# Mutating a minibinder against a bacterial response regulator transcription factor

Target, a bacterial response regulator transcription factor: MRGTSRSWRPPPFPEEALTEKEHRVLDLLAQGMTNKQIGAAVFLAEGTVKNYVSRIMEKLHAHTRTELALRAARRR

Starting binder: PSELARIAIKVLRNNPAPPKEVARDFKRAIPLLESPEDRKALRKAYRKTAREMKKDHPKDARKLLRAIREDAAAEGDEDEEEAEEEEENN

Co-folded model of the target and the binder:
Amino acid sequence: MRGTSRSWRPPPFPEEALTEKEHRVLDLLAQGMTNKQIGAAVFLAEGTVKNYVSRIMEKLHAHTRTELALRAARRR
Amino acid sequence: PSELARIAIKVLRNNPAPPKEVARDFKRAIPLLESPEDRKALRKAYRKTAREMKKDHPKDARKLLRAIREDAAAEGDEDEEEAEEEEENN
Repeated sequence: MRGTSRSWRPPPFPEEALTEKEHRVLDLLAQGMTNKQIGAAVFLAEGTVKNYVSRIMEKLHAHTRTELALRAARRR
Repeated sequence: PSELARIAIKVLRNNPAPPKEVARDFKRAIPLLESPEDRKALRKAYRKTAREMKKDHPKDARKLLRAIREDAAAEGDEDEEEAEEEEENN
């Protein structure tokens, strides 16, 4: 949590970087957790987690959830 | 099996792809596993998924089974086909 800094940072254009919460969701997904389990860990509703997973897949060009999880786990 | 195989199987059980996409899911996941043992474990897990899909989605199940057989044959794991044939007859 680095939420106290107010320093302006240039937006990640033209790239779409993962937000801090998206990184957290991806890490839990790489452990094989369900959307319900992820939601419990990051305090999001299950449906909201589903939307995060979809955005992460788009940003990282992963075609399936299994592919995304394995690619993320291999990087750890 | 390694942690990678366990993760893939857990994702398959907890958040399966739609039936029409599951063969693609298998094809994209299997090359990310490094060892023959991990790939064999994943094929076994997807065969279970195919069996569960047969009632409501027989075409998708057949497509998945074909993809699994092709991968197993490429690695010389033909005994896996005998196990599936036996269950199919029941």

Nothing here was measured: every structure was predicted, and every effect on binding is a computational judgment of the modelled interface.

## Design 1: R28S/A29G/Y46R

R28S/A29G/Y46R appeared highly detrimental to predicted binding relative to the starting binder, the initial template. On binder helix 2, R28 had hydrogen-bonded to target H63 and formed a salt bridge with target E67, while A29 rested against target T66. Serine and glycine only grazed the target, as did both variants at position 46. Stripping two neighboring side chains probably hollowed out this patch, and the mutations were dropped.

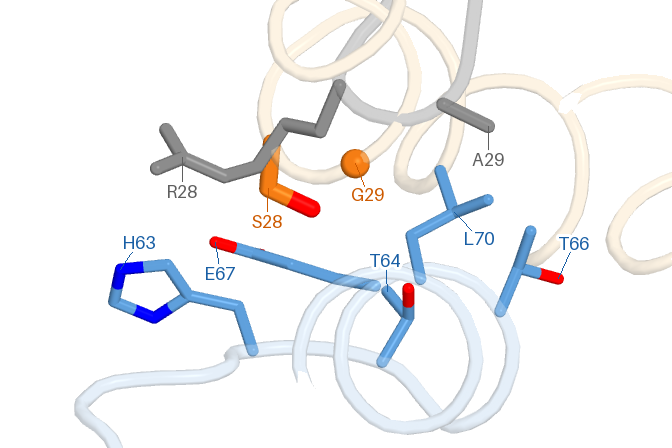
R28S and A29G near target H63, T66 and E67, with old side chains in gray, new ones in orange and target residues in blue. The close-ups each come from a single predicted structure, whose polar contacts are dashed; the text follows the consensus of the predictions, so the two can differ.

## Design 2: K10Y/N14S

K10Y/N14S was flagged in the predictions as probably looser than the template. On helix 1, tyrosine lay against target G32 much as lysine had. N14, however, had hydrogen-bonded to the G32 backbone and packed on target T34, and the shorter serine scarcely reached either. That lost reach may have mattered, although the two mutations were not tested separately.

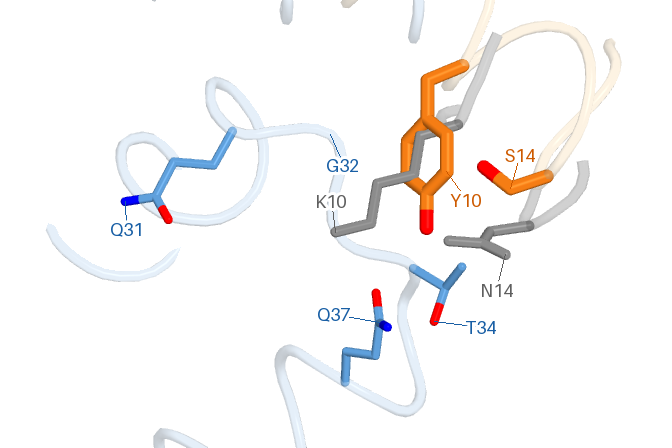
K10Y and N14S beside target G32 and T34.

## Design 3: N14Q/D25N

The N14Q/D25N mutant preserved predicted binding, and the template stayed in place. Glutamine lost the bond to target G32. On helix 2, asparagine still packed on target T64 but gave up aspartate's hydrogen bonds to T64 and T66. Meanwhile, binder N15 gained contact with target T34 and a hydrogen bond to target R65, which may have compensated.

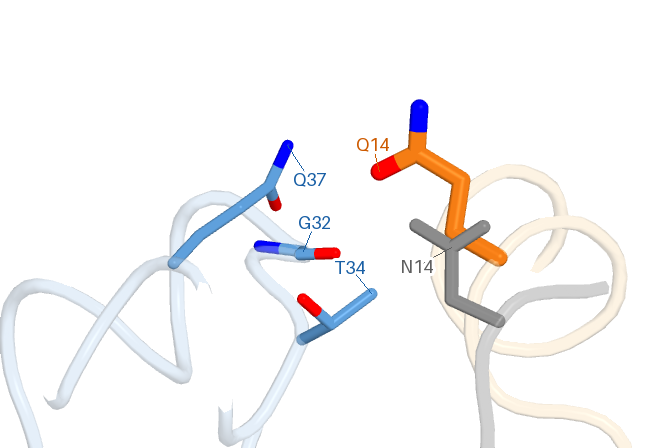
N14Q with target G32, T34 and Q37.

## Design 4: N14A/L32M

N14A/L32M appeared detrimental to binding in the model. Alanine touched target G32, but its methyl group could not form asparagine's hydrogen bond, and the T34 contact disappeared. On helix 2, methionine kept leucine's contacts with target E67 and L70 while trading R74 for R71. Either change could have accounted for the decline.

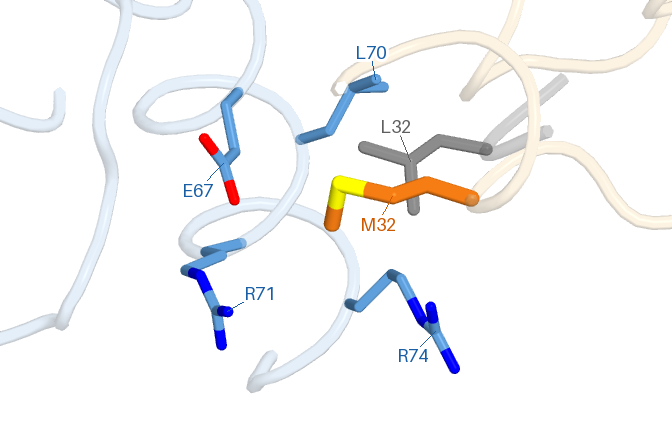
L32M among target E67, L70, R71 and R74.

## Design 5: A8I/K10L/R28Q

A8I/K10L/R28Q was predicted to bind far more loosely than the template. No reliable pose emerged, so the new contacts could not be read. In the template, binder A8 had sat against target L70, K10 against G32, and R28 against H63 and E67. Isoleucine might have crowded the space alanine occupied, but that remained conjecture.

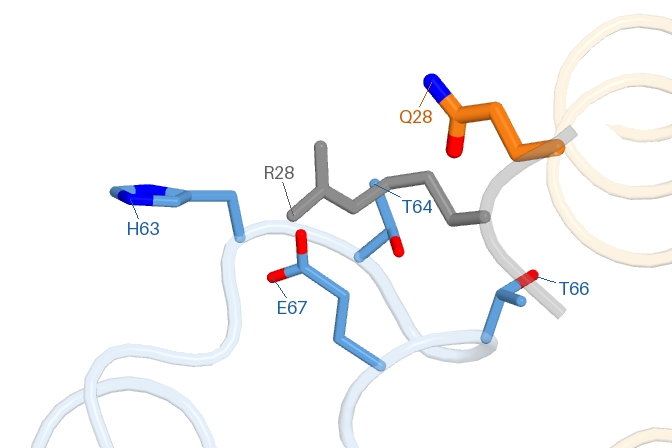
R28Q with target H63, T64, T66 and E67.

## Design 6: R24E/R28L

In the R24E/R28L mutant, computed binding was preserved, and the template was retained. Glutamate at 24 lost contact with target H63. Leucine at 28 gave up arginine's hydrogen bond and salt bridge, yet still packed on target H63 and E67. This suggested that arginine's nonpolar stem, which leucine can partly mimic, mattered more here than its charge.

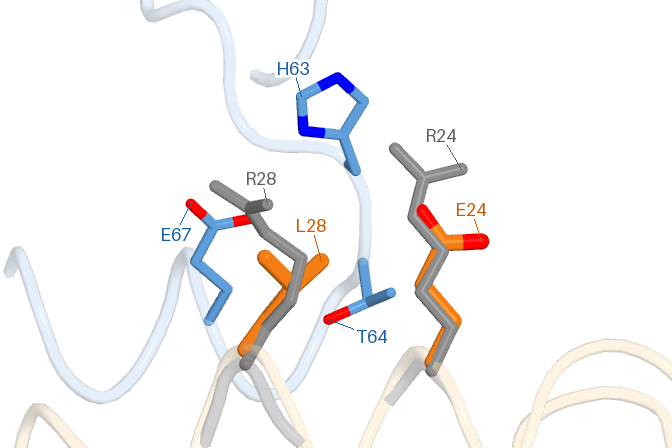
R28L and R24E facing target H63, T64 and E67.

## Design 7: V11A/N15F/L32Y

V11A/N15F/L32Y appeared strongly detrimental to modelled binding. Alanine at 11 still touched target R65 and T66, and phenylalanine, in the loop after helix 1, added target N35 to its R65 contact. Tyrosine at 32 exchanged target E67 for R71, while neighboring binder L33 lost target L70. The bulky ring may have disturbed that packing, though the contacts did not single out a cause.

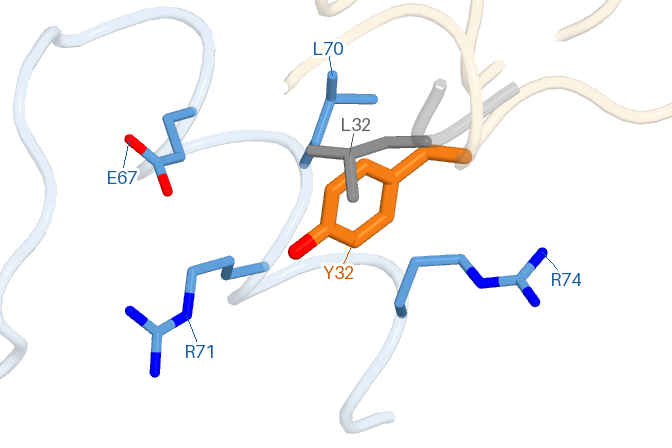
L32Y against target E67, L70, R71 and R74.

## Design 8: V11T/L32V

V11T/L32V was flagged as probably tighter in the predictions and became the template. Threonine, similar in shape to valine but more polar, kept the contacts with target R65 and T66 and added A69. Valine at 32 lost leucine's packing on target E67 but stayed on L70, and a backbone hydrogen bond linked it to R74. The smaller side chain may have let the binder settle more comfortably, although neither mutation could be credited alone.

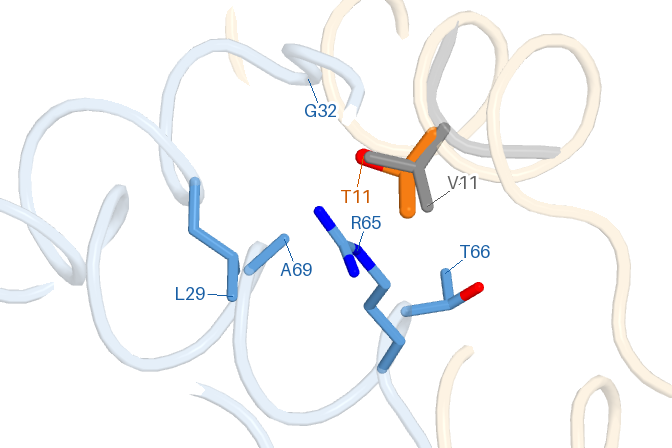
V11T near target R65, T66 and A69, with the old binder laid onto the new pose.

## Design 9: T11Y/E34D

The T11Y/E34D mutant showed sharply diminished predicted binding against the V11T/L32V template. Tyrosine reached further, adding target L29 and G32 and a hydrogen bond to R65. However, binder K10 lost target G32, and N15 lost a bond to the target M33 backbone, suggesting that the ring displaced its neighbors. In the loop after helix 2, the shorter aspartate also lost E34's salt bridge with target R74.

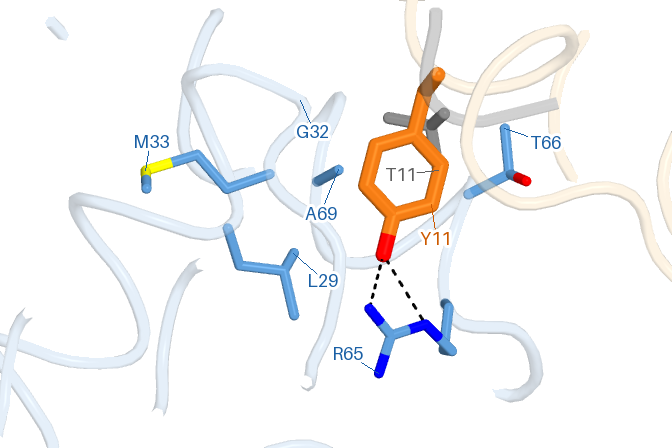
T11Y surrounded by target L29, G32, R65, T66 and A69.

## Design 10: R28F/L33N

R28F/L33N appeared very detrimental to computed binding. Phenylalanine left arginine's contacts with target H63 and T64, lying instead on E67, L70 and R71. Polar asparagine at loop position 33 lost leucine's hydrophobic contact with target L70, and binder A29 came off target T66. Both mutations plausibly unsettled helix 2.

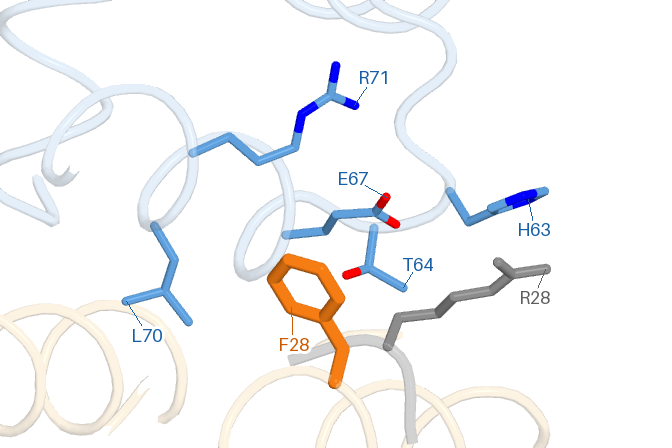
R28F with target H63, T64, E67, L70 and R71.

## Design 11: R24L/P31G

R24L/P31G was predicted to be probably indistinguishable from the template, which was kept. Neither of the original helix 2 residues had held a steady contact in this template. Leucine only brushed target T64, and glycine made no lasting contact, consistent with both positions lying outside the core interface.

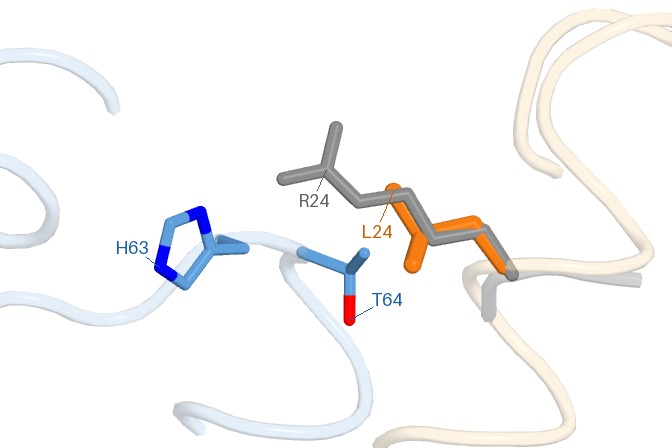
R24L near target H63 and T64.

## Design 12: K10M/P31L

With K10M/P31L, modelled binding was diminished. In this template, K10 had hydrogen-bonded to the backbone of target Q31. Methionine kept the packing on target G32 but lacked the amino group for that bond, and position 31 again made no steady contact. Binder R28 gained a salt bridge with target E67 while E34 lost its own with R74. The missing lysine bond was one plausible cost.

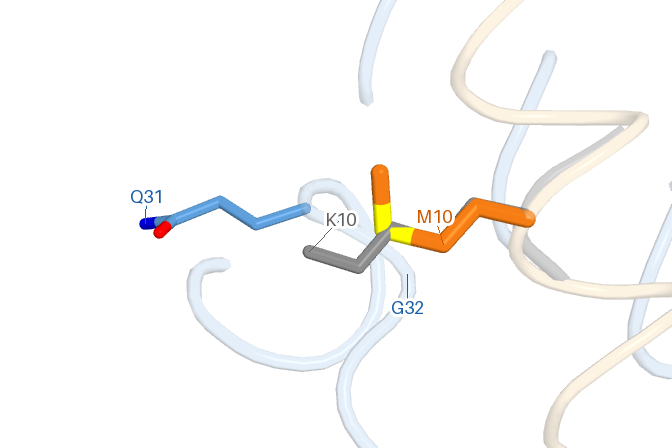
K10M beside target Q31 and G32.

## Design 13: D25L/L33Y

D25L/L33Y appeared severely detrimental to predicted binding, and the model found no dependable pose. Binder D25 had hydrogen-bonded to target T64 and T66, and L33 had packed on target L70. Because asparagine had been tolerated at 25 without those bonds, their loss alone seemed an insufficient explanation. A nonpolar group beside the threonines, or extra bulk at 33, may have been responsible.

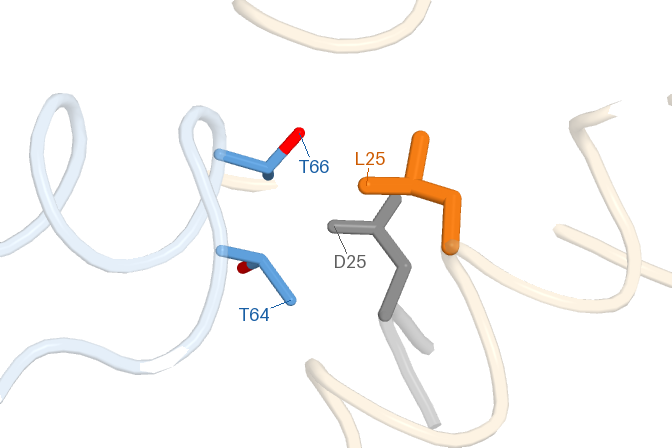
D25L with target T64 and T66.

## Design 14: I7K/R28N

I7K/R28N was flagged in the model as probably much looser than the template. Lysine at 7, like isoleucine, only skimmed target A30 and A73, but brought a charge to a nonpolar patch. Asparagine at 28 kept target H63 and E67 and lost T64. Binder K10 also lost its bond to target Q31 and T11 its contact with T66, hinting that helix 1 had shifted.

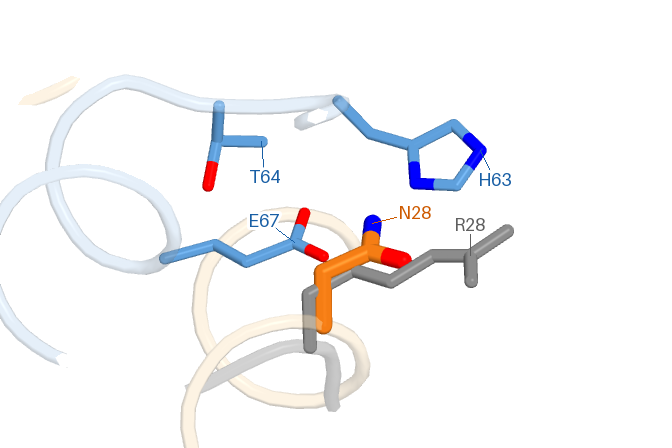
R28N facing target H63, T64 and E67.

## Design 15: K10W/L33F

The K10W/L33F mutant had greatly diminished predicted binding. Two aromatic rings replaced the lysine bonded to target Q31 and the leucine resting on target L70. Poor steric fit was conceivable at either site, but the pose was too uncertain to reveal the cause.

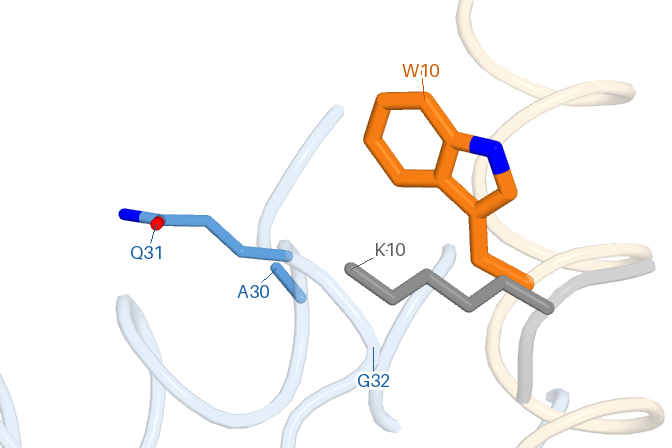
K10W near target A30, Q31 and G32.

## Design 16: K10G/L33A

K10G/L33A appeared highly detrimental to modelled binding. Glycine lost the bond to target Q31, and alanine no longer reached target L70. Binder I7 and L42 gained contact with L70, while A8 lost it, L4 lost target A73 and A29 lost target T66. Removing the two side chains seemed to rearrange the packing well beyond the mutated sites.

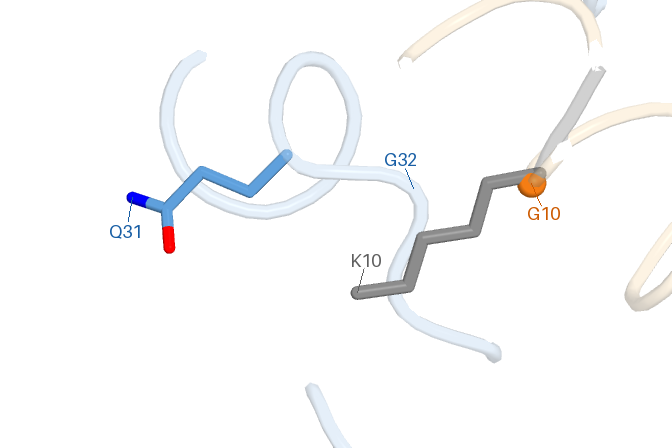
K10G beside target Q31 and G32.

## Design 17: L4Q/I7V

L4Q/I7V was predicted to be looser than the template. Near the start of helix 1, L4 had covered target L70, A73 and R74, whereas glutamine retained only R74. Valine at 7 packed more firmly on target A69 and A73 than isoleucine had, so the loss of hydrophobic cover at position 4 was the likelier cause.

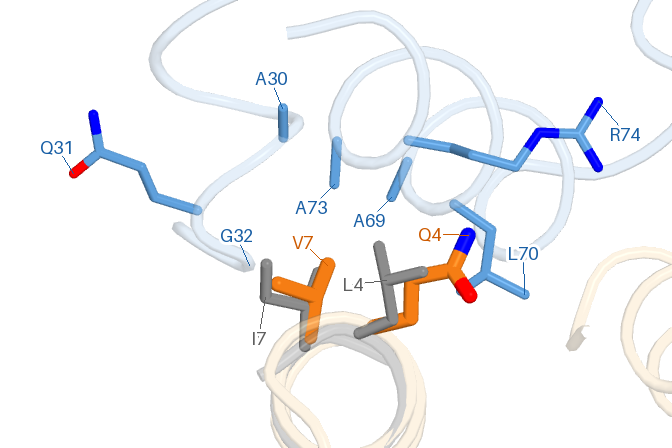
I7V and L4Q along target A69, L70, A73 and R74.

## Design 18: L4N/E34Y

In the L4N/E34Y mutant, computed binding was heavily diminished. Short, polar asparagine hardly reached the target L70, A73 and R74 surface that leucine had covered. Tyrosine at 34 still packed on R74 but replaced the salt bridge with a hydrogen bond, and binder K10 lost its bond to target Q31. The result again suggested that position 4 suited a hydrophobic residue.

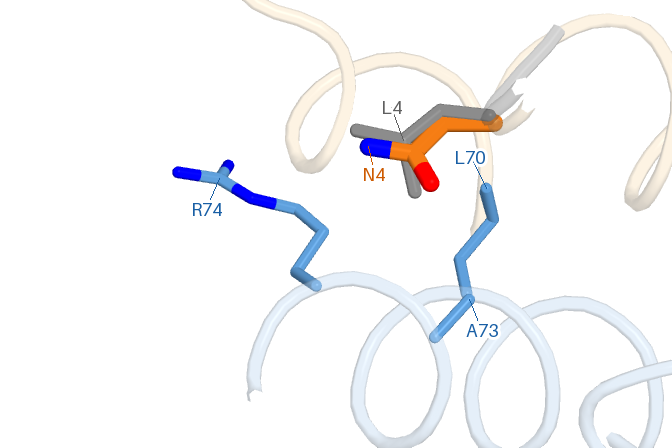
L4N opposite target L70, A73 and R74.

## Design 19: A8G/K27I/A73K

A8G/K27I/A73K appeared beneficial to predicted binding and was carried forward. Binder A8 had packed on target L70, while glycine only brushed L70 and T66. Binder positions 27 (helix 2) and 73 (helix 4) had no steady target contact before or after. Glycine may have given helix 1 room to settle, or the other mutations may have acted through the binder's fold, but the contacts did not explain the gain.

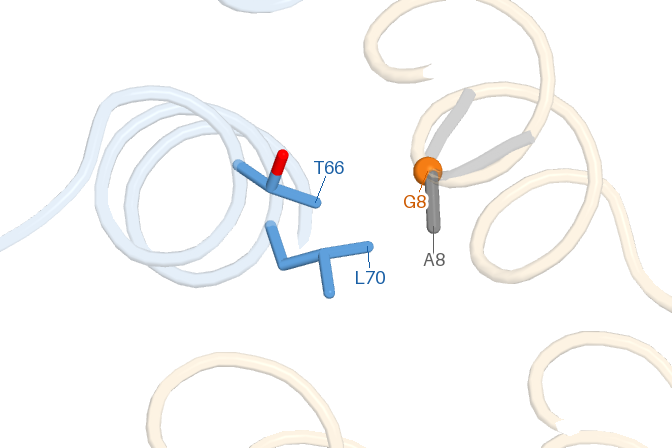
A8G next to target T66 and L70.

## The final design

Design 19 was the best overall, carrying A8G/V11T/K27I/L32V/A73K. Its interface was modelled with confidence, and its predicted binding was far better than that of the starting binder.

Final binder: PSELARIGIKTLRNNPAPPKEVARDFIRAIPVLESPEDRKALRKAYRKTAREMKKDHPKDARKLLRAIREDAKAEGDEDEEEAEEEEENN

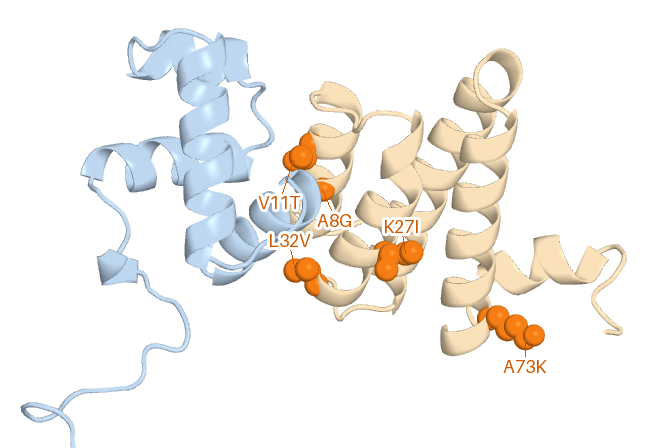
The final complex, with the target in pale blue, the binder in pale orange and the side chains that differ from the start as orange spheres.

## What the predictions favored against this target

Because mutations always came in groups, these preferences were inferences. Around target L70 and A73, the predictions favored aliphatic side chains: leucine at binder positions 4 and 33, isoleucine at 7 and compact valine at 32. Designs with polar residues at 4, any tested replacement at 33, or methionine or tyrosine at 32 all fared worse.

Near target R65, T66 and A69, they favored small residues: threonine at binder position 11, glycine at 8 and alanine at 29. Designs with tyrosine at 11 or isoleucine at 8 did poorly, even where the larger residue added contacts.

Along the target's Q31 to T34 stretch, they favored binder side chains able to hydrogen-bond to the backbone, namely K10, N14 and N15. Glutamine was tolerated at 14, whereas every design replacing K10 declined.

At target H63, T64, T66 and E67, they favored aspartate or asparagine at binder position 25 and arginine or leucine at 28, where packing seemed to outweigh charge. Glutamate at 34 also seemed worth keeping, although its salt bridge was not a steady feature. The main things to avoid were aromatic bulk at close contacts, short polar residues at 28 and the loss of hydrophobic cover over target L70.